Designing a nanobody against a SnoaL-like protein

A histidine on one of the target's helices lay at the centre of this site, flanked by hydrophobic side chains and surrounded by residues from the nanobody's loops and framework. The target was a SnoaL-like domain-containing protein from Actinomycetes. All structures and binding effects described here were computed, and none was measured.

Target sequence: MTETTTRSETPAGHRLGQYVRFWNAPTEQEQLELAAAAFADGVEYRAEIGILSGTQALMDFRNQFVAHLGGAALRLRERPRVHHDRARLRWQILTEDGDGAPFATGTDVLHLDEDGRITSVTAFLDQAPEGFEPAAHH

Starting nanobody: QVQLVESGGGLVQPRGSLRLSCAASGFTFNMYFTSWYRQAPGKEREMVSTISDNNRYRNYSDSVKGRFTISRDNAKNTVYLHMNSLKPEDTAVYYCNALQPNGDPWGQGTQVTVSS

Folding the sequences together gives this model.
Amino acid sequence: MTETTTRSETPAGHRLGQYVRFWNAPTEQEQLELAAAAFADGVEYRAEIGILSGTQALMDFRNQFVAHLGGAALRLRERPRVHHDRARLRWQILTEDGDGAPFATGTDVLHLDEDGRITSVTAFLDQAPEGFEPAAHH
Amino acid sequence: QVQLVESGGGLVQPRGSLRLSCAASGFTFNMYFTSWYRQAPGKEREMVSTISDNNRYRNYSDSVKGRFTISRDNAKNTVYLHMNSLKPEDTAVYYCNALQPNGDPWGQGTQVTVSS
Repeated sequence: MTETTTRSETPAGHRLGQYVRFWNAPTEQEQLELAAAAFADGVEYRAEIGILSGTQALMDFRNQFVAHLGGAALRLRERPRVHHDRARLRWQILTEDGDGAPFATGTDVLHLDEDGRITSVTAFLDQAPEGFEPAAHH
Repeated sequence: QVQLVESGGGLVQPRGSLRLSCAASGFTFNMYFTSWYRQAPGKEREMVSTISDNNRYRNYSDSVKGRFTISRDNAKNTVYLHMNSLKPEDTAVYYCNALQPNGDPWGQGTQVTVSS
């Protein structure tokens, strides 16, 4: 009987941990190592702000996002949910200037390959940042 | 494609004031956040202040809090950085930049020099 655990011991759980650490990694070297471990080649990230393809685009976006906020951290709001080749992560973004409230919250749906590597991410805002109106930015 | 153009820099005395402008070229100002950054010689570019699309979110680096104010005029598609109580340490090239899906290339910036 297979043990039904979502801990980081499973291939998917380990990759999800690397995914979160990628967004939080401060140096290019750490980001490259985590991306190589977590993402499949040609990973696609689809968010309300736009579509990014490949590790370099994700790193560039991650670094610009953190810079614009003067520092930011991504933290999961709940345990990831995984079934078959899909994972759902519910996250929050915390900034240094926040007084305990998240800057934004959202949900990522990840598509995983047979090795547990992330082939695509679909990201939705659950609680947009104050002043963020995605439809007005088109 | 939107480009941001910085202007308003110059030479000022300590404790003086200056207003920088970040104007979007084109018809659409479709950015989620617009930030001012600065880069002094030999230093890394650093975020100074950020403003959201609807003017409700504002953030400032510790080094400029209380002295600089960011504002936005959506009718003119322009973001301003009002700099007061300027110090020699504020000397830098100032850039505005926006969070965009494919990145926003850095412009030439505008030089601010505070005499010692």

Residues are numbered sequentially along each chain, not by an antibody scheme. The histidine, target H68, met binder S35, Y37, T50 and L99. Nearby, binder Y57 rested against target L69 and F103, while binder P101 lay on target I49 and G50. Each candidate was made from, and compared with, the baseline, meaning the best design up to that point.

The first candidate carried Y57→V + N97→Y. Binder Y57, in CDR2, had touched target L69 and F103, while N97, in CDR3, only grazed target H68. The pair was predicted to be severely damaging, and no reliable binding arrangement emerged. Lost aromatic surface or crowding near the histidine could each have been responsible.

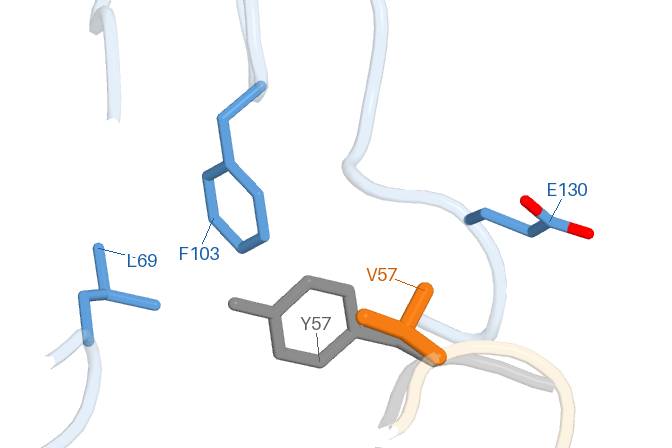
Y57→V beside target L69, F103 and E130, with the old side chain gray, the new one orange and target residues blue. The close-ups each come from a single predicted structure, whose polar contacts are dashed; the discussion ignores those that don't recur across predictions.

Q100→L changed a CDR3 glutamine that had no lasting contact with the target. It was predicted to impair binding greatly, and the nanobody could not be placed with confidence. The contacts did not explain this.

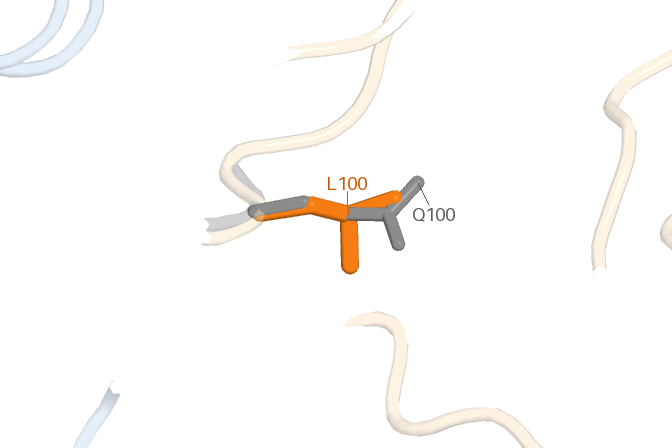
Q100→L in the binder's CDR3.

F33→Y + Y57→V altered two aromatic binder residues that both touched target F103, with Y57 also reaching target L69. This was a far poorer predicted binder, without a dependable pose. The added hydroxyl may have suited the nonpolar patch badly, or valine may have been too short to cover it.

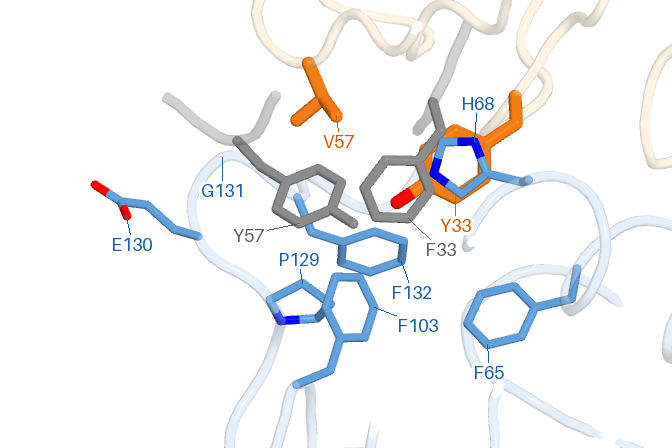
F33→Y + Y57→V near target F65, H68, F103 and P129 to F132.

G103→S gave a side chain to a CDR3 glycine that brushed target Q64. It was predicted to destabilize the complex strongly, leaving the pose uncertain. So faint a contact offered little explanation, though the loop may have needed glycine's flexibility in this particular baseline.

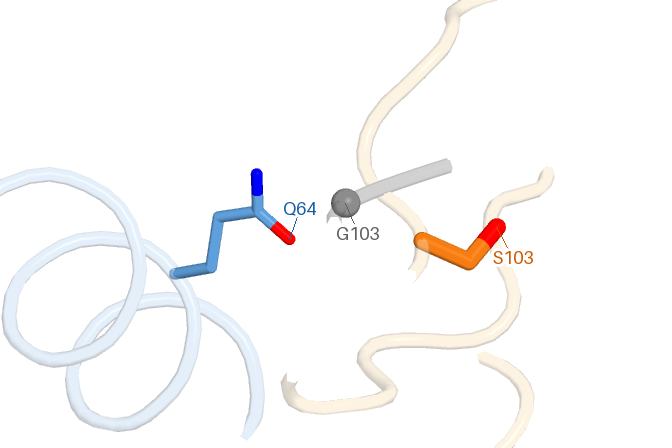
G103→S beside target Q64.

Y57→N replaced only the binder ring lying against target L69 and F103. It was predicted to be highly damaging, and no trustworthy pose remained. A small polar amide probably could not cover a leucine and a phenylalanine as the broad tyrosine ring had.

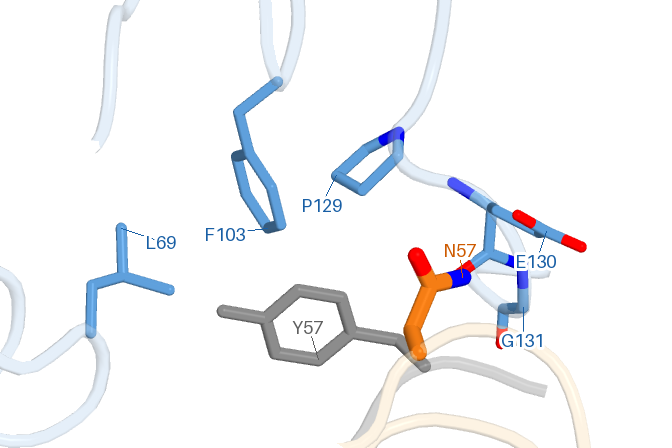
Y57→N with target L69, F103 and P129 to G131.

F29→Y + F33→L changed CDR1, where F29 had no steady partner and F33 touched target F103. The pair was predicted to improve binding and became the baseline. Binder Y29 still lacked a steady partner, but L33 now met target H68 and L69. The backbone of binder Q100 gained a hydrogen bond to target Q64, while binder D53 stopped resting on target H137. Leucine may have fitted the helix surface better, although neither substitution was tested alone.

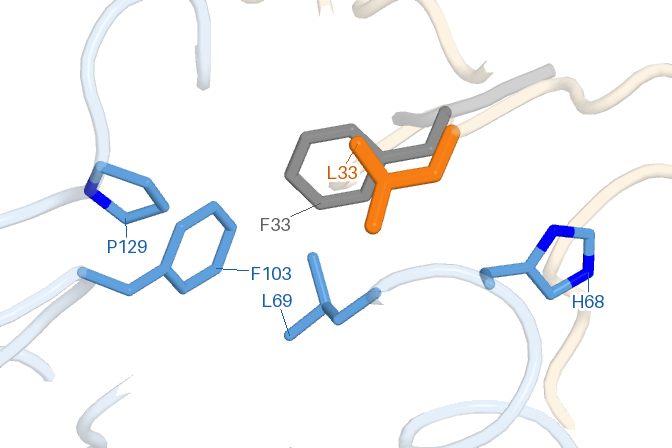
F33→L among target H68, L69, F103 and P129.

In Y32→S + N97→D, the CDR1 tyrosine had leaned on target H137 and the asparagine had skimmed target H68. The candidate was a much poorer predicted binder, with no reliable placement. Removing a ring or putting a charge near the centre of the interface could have accounted for this.

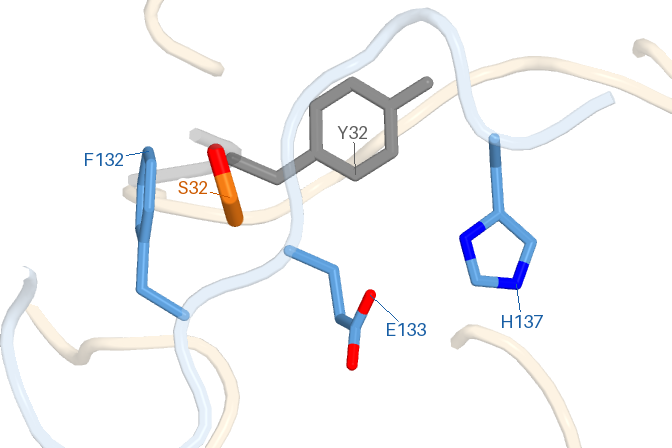
Y32→S near target F132, E133 and H137.

Y29→I + Q100→E replaced a binder tyrosine with no regular target contact and the glutamine whose backbone bonded to target Q64. Together they were predicted to impair binding severely. No credible pose was found, and the earlier contacts gave no clear reason, since glutamate retains the same backbone groups.

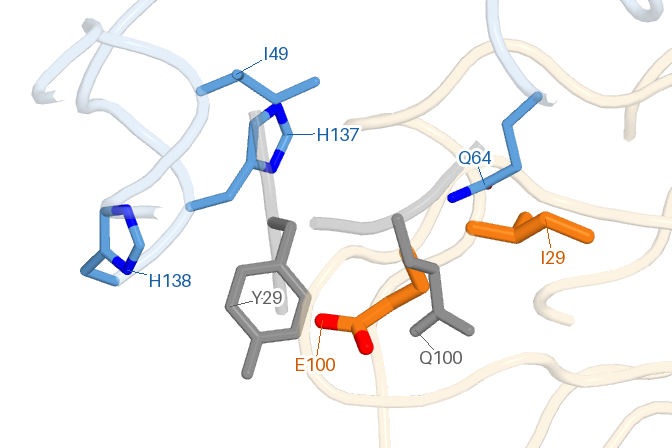
Y29→I + Q100→E with target I49, Q64, H137 and H138.

Q100→L was then tried on this baseline, where the glutamine's backbone bonded to target Q64. It was predicted to destabilize the complex. The nanobody shifted and that bond disappeared. Binder Y37 lost its hold on target A67 and the H68 backbone, and binder R56 left target E130. New contacts from binder N97 to target H68 and binder D104 to target Q64 apparently did not compensate.

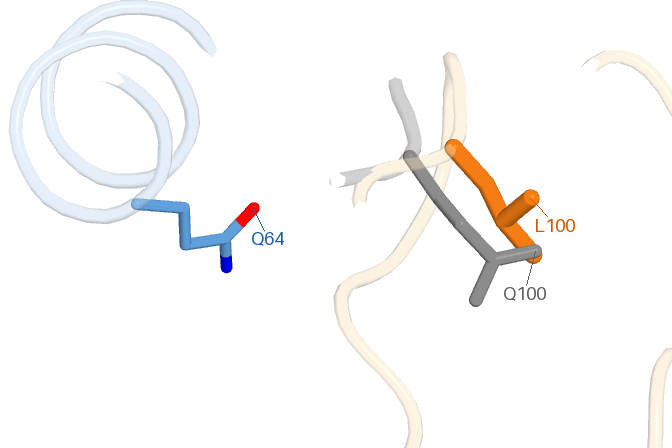
Q100→L beside target Q64.

L99→N changed a CDR3 leucine nestled among target I49, F61, Q64, F65 and H68, its backbone bonded to the histidine. It was predicted to be tolerated, with little change either way, and the baseline was kept. The nanobody took a different pose, in which N99 touched target Q64 and A67. The result therefore did not show that asparagine suited the leucine's hydrophobic surroundings.

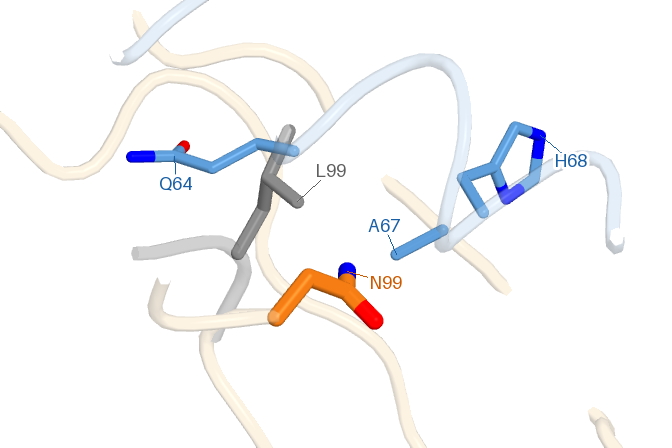
L99→N with target Q64, A67 and H68.

D53→N + G103→S involved two light contacts, from CDR2's D53 to target G131 and from CDR3's G103 to target Q64. The pair was predicted to be advantageous and was carried forward. Binder N53 had no steady contact, while the S103 backbone formed a hydrogen bond to target Q64. Binder Y32 settled against target F103 and P129 and bonded to the target's E130 backbone, though binder L99 lost target I49. Since G103→S alone had fared badly earlier, its effect probably depended on N53, the altered CDR1, or both.

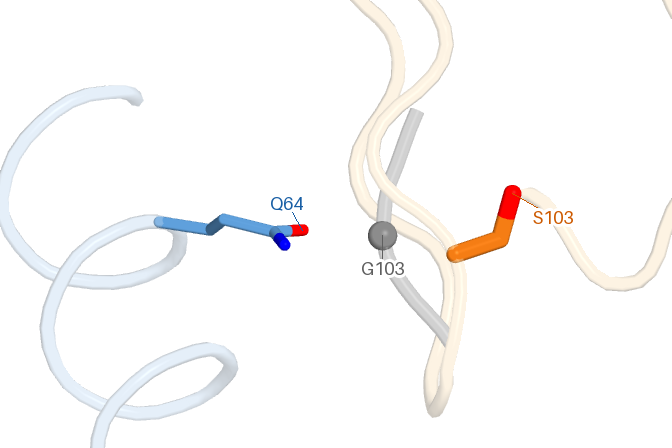
G103→S next to target Q64.

Y32→R + L33→V changed neighbours in CDR1. The tyrosine had engaged target F103 and the P129 to F132 loop, and the leucine target H68 and L69. The pair was predicted to destabilize the complex greatly, and its pose was unresolved. Arginine may have been a poor stand-in for the ring, or valine may have fallen short of the helix.

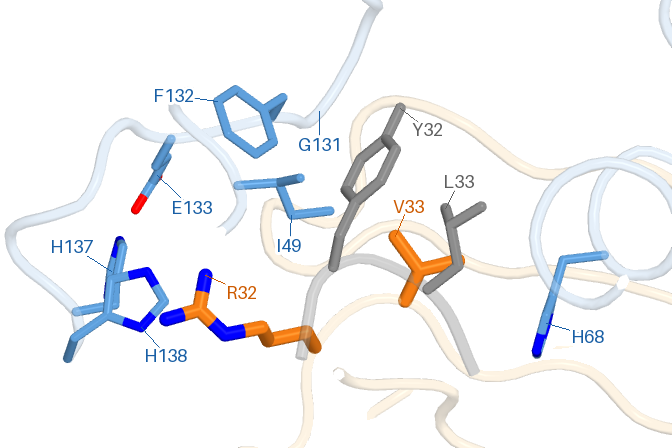
Y32→R + L33→V near target I49, H68, G131, F132 and H137.

In Y29→R + S52→D, binder Y29 had just reached target H137, and S52, in CDR2, had sat against target G131. This was a poorer predicted binder. R29 had no steady contact, D52 only skimmed target P129 and E130, and binder Y32 lost its contacts with target F103, P129 and E130. Repulsion between the aspartate and target E130 was one possible cause, though the arginine could also have contributed.

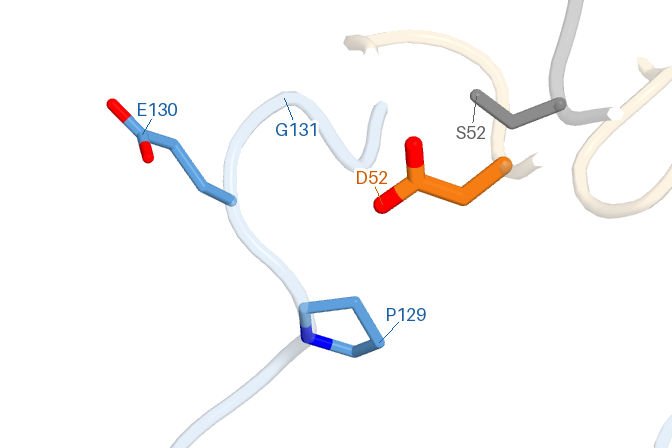
S52→D beside target P129, E130 and G131.

Q100→L was tried again, now with the glutamine lightly touching target F61 and Q64. It was predicted to impair binding. Leucine kept those faint contacts, but binder Y32 moved from target F103, P129 and E130 to target E133 and P134. Across the baselines, position 100 seemed to act indirectly, perhaps through the shape of CDR3.

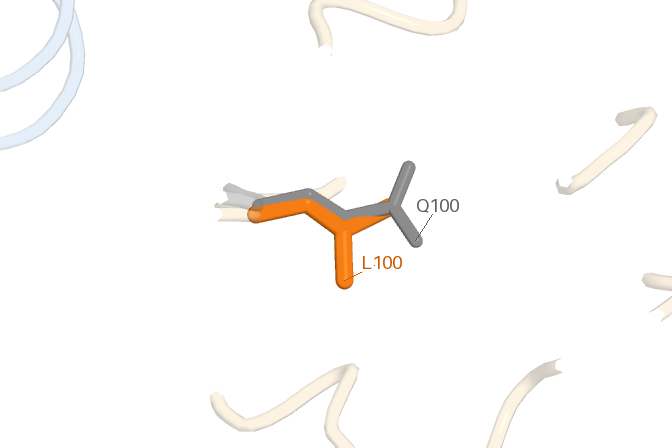
The binder's Q100→L substitution in close-up.

Y57→S + N102→L replaced the binder ring covering target L69, F103 and E130, along with a CDR3 amide bonded to the backbone of target I51. The combination was predicted to be very damaging and gave no dependable structure. Serine lacks the ring's surface and leucine's side chain cannot hydrogen bond, so both may have mattered.

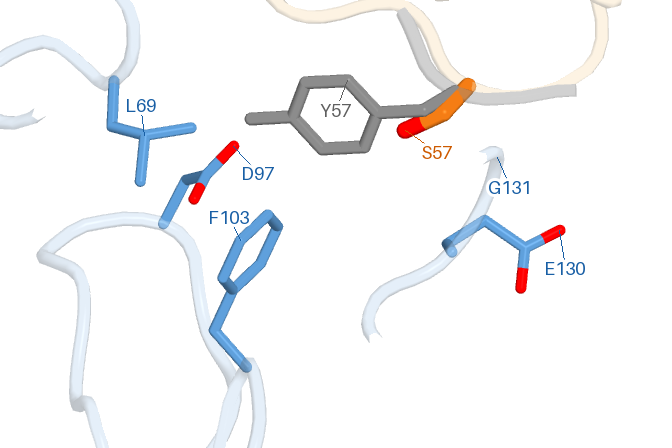
Y57→S among target L69, D97, F103, E130 and G131.

Y57→I + A98→N changed the same tyrosine, against target L69, F103 and E130, and a CDR3 alanine at the fringe of target Q64 and H68. It was predicted to impair binding sharply, with no convincing pose. Hydrophobicity alone may not have sufficed at binder position 57, but the asparagine's share was unknown.

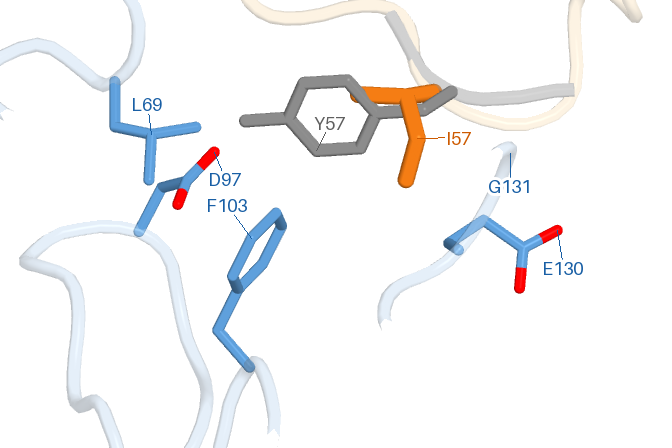
Y57→I with target L69, D97, F103, E130 and G131.

A98→P altered only that alanine, in glancing contact with target Q64 and H68. It was predicted to stabilize the complex and became the baseline. Proline touched the same residues just as lightly, but the bonding around target H68 was rearranged. Binder Y37 and the N97 backbone gained hydrogen bonds to it, while the S35 and N97 side chains lost theirs and N97 no longer lay against it. Proline's restricted backbone may have held CDR3 in a favorable shape.

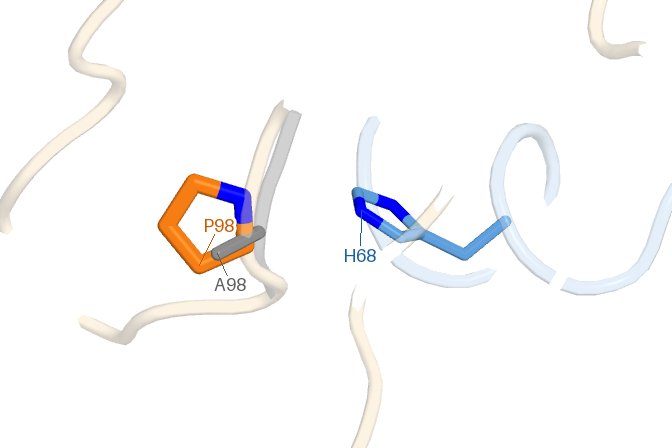
A98→P beside target H68.

In Y57→D + N102→F, the tyrosine had covered target L69, F103 and E130, and the asparagine had bonded to the target's I51 backbone. This was a far poorer predicted binder that could not be positioned reliably. Plausible causes were the missing ring, a negative charge near target E130, and the loss of the amide's hydrogen bond.

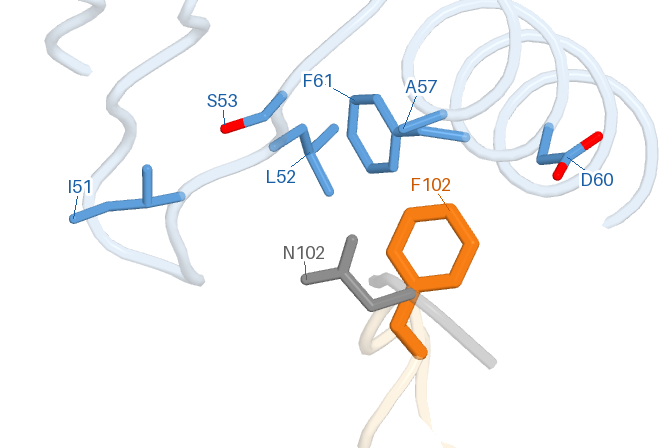
N102→F near target I51, L52, A57 and F61.

The best design overall carried F29→Y + F33→L + D53→N + A98→P + G103→S. It was a far better predicted binder than the starting nanobody, and its interface was modelled with confidence.

Final nanobody: QVQLVESGGGLVQPRGSLRLSCAASGFTYNMYLTSWYRQAPGKEREMVSTISNNNRYRNYSDSVKGRFTISRDNAKNTVYLHMNSLKPEDTAVYYCNPLQPNSDPWGQGTQVTVSS

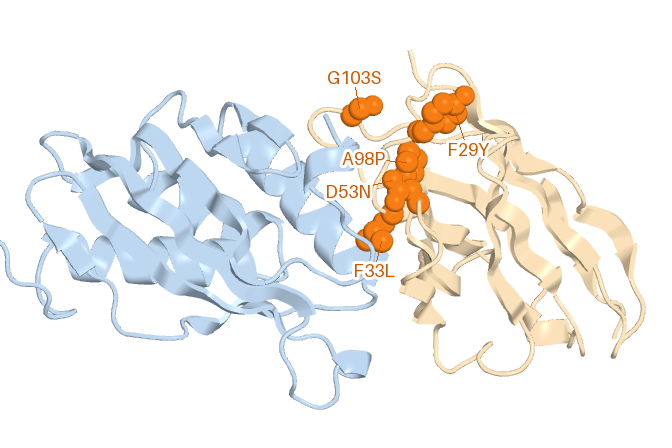
The final complex, with the target pale blue, the binder pale orange and side chains that differ from the start as orange spheres.

The predictions favored a binder that enclosed target H68 with both nonpolar surface and hydrogen bonds. Binder L33, S35, Y37 and L99 lay against it, while Y37, T50 and the backbones of N97 and L99 supplied the bonds. They also favored tyrosine at binder position 57, covering target L69 and F103, and at position 32, along the target's P129 to F132 loop. The evidence was firmer for position 57, where a substitution was tested alone.

In CDR3, the predictions favored proline at 98, glutamine at 100 and, less certainly, asparagine at 102 to reach the target's I51 backbone. Serine at binder position 103 was favored only alongside other changes. They argued against replacing Y57 with a smaller, nonaromatic residue or Q100 with leucine. On the weaker evidence of paired substitutions, they also discouraged removing the Y32 ring, placing an acid at binder position 52 near target E130, or making binder position 102 hydrophobic.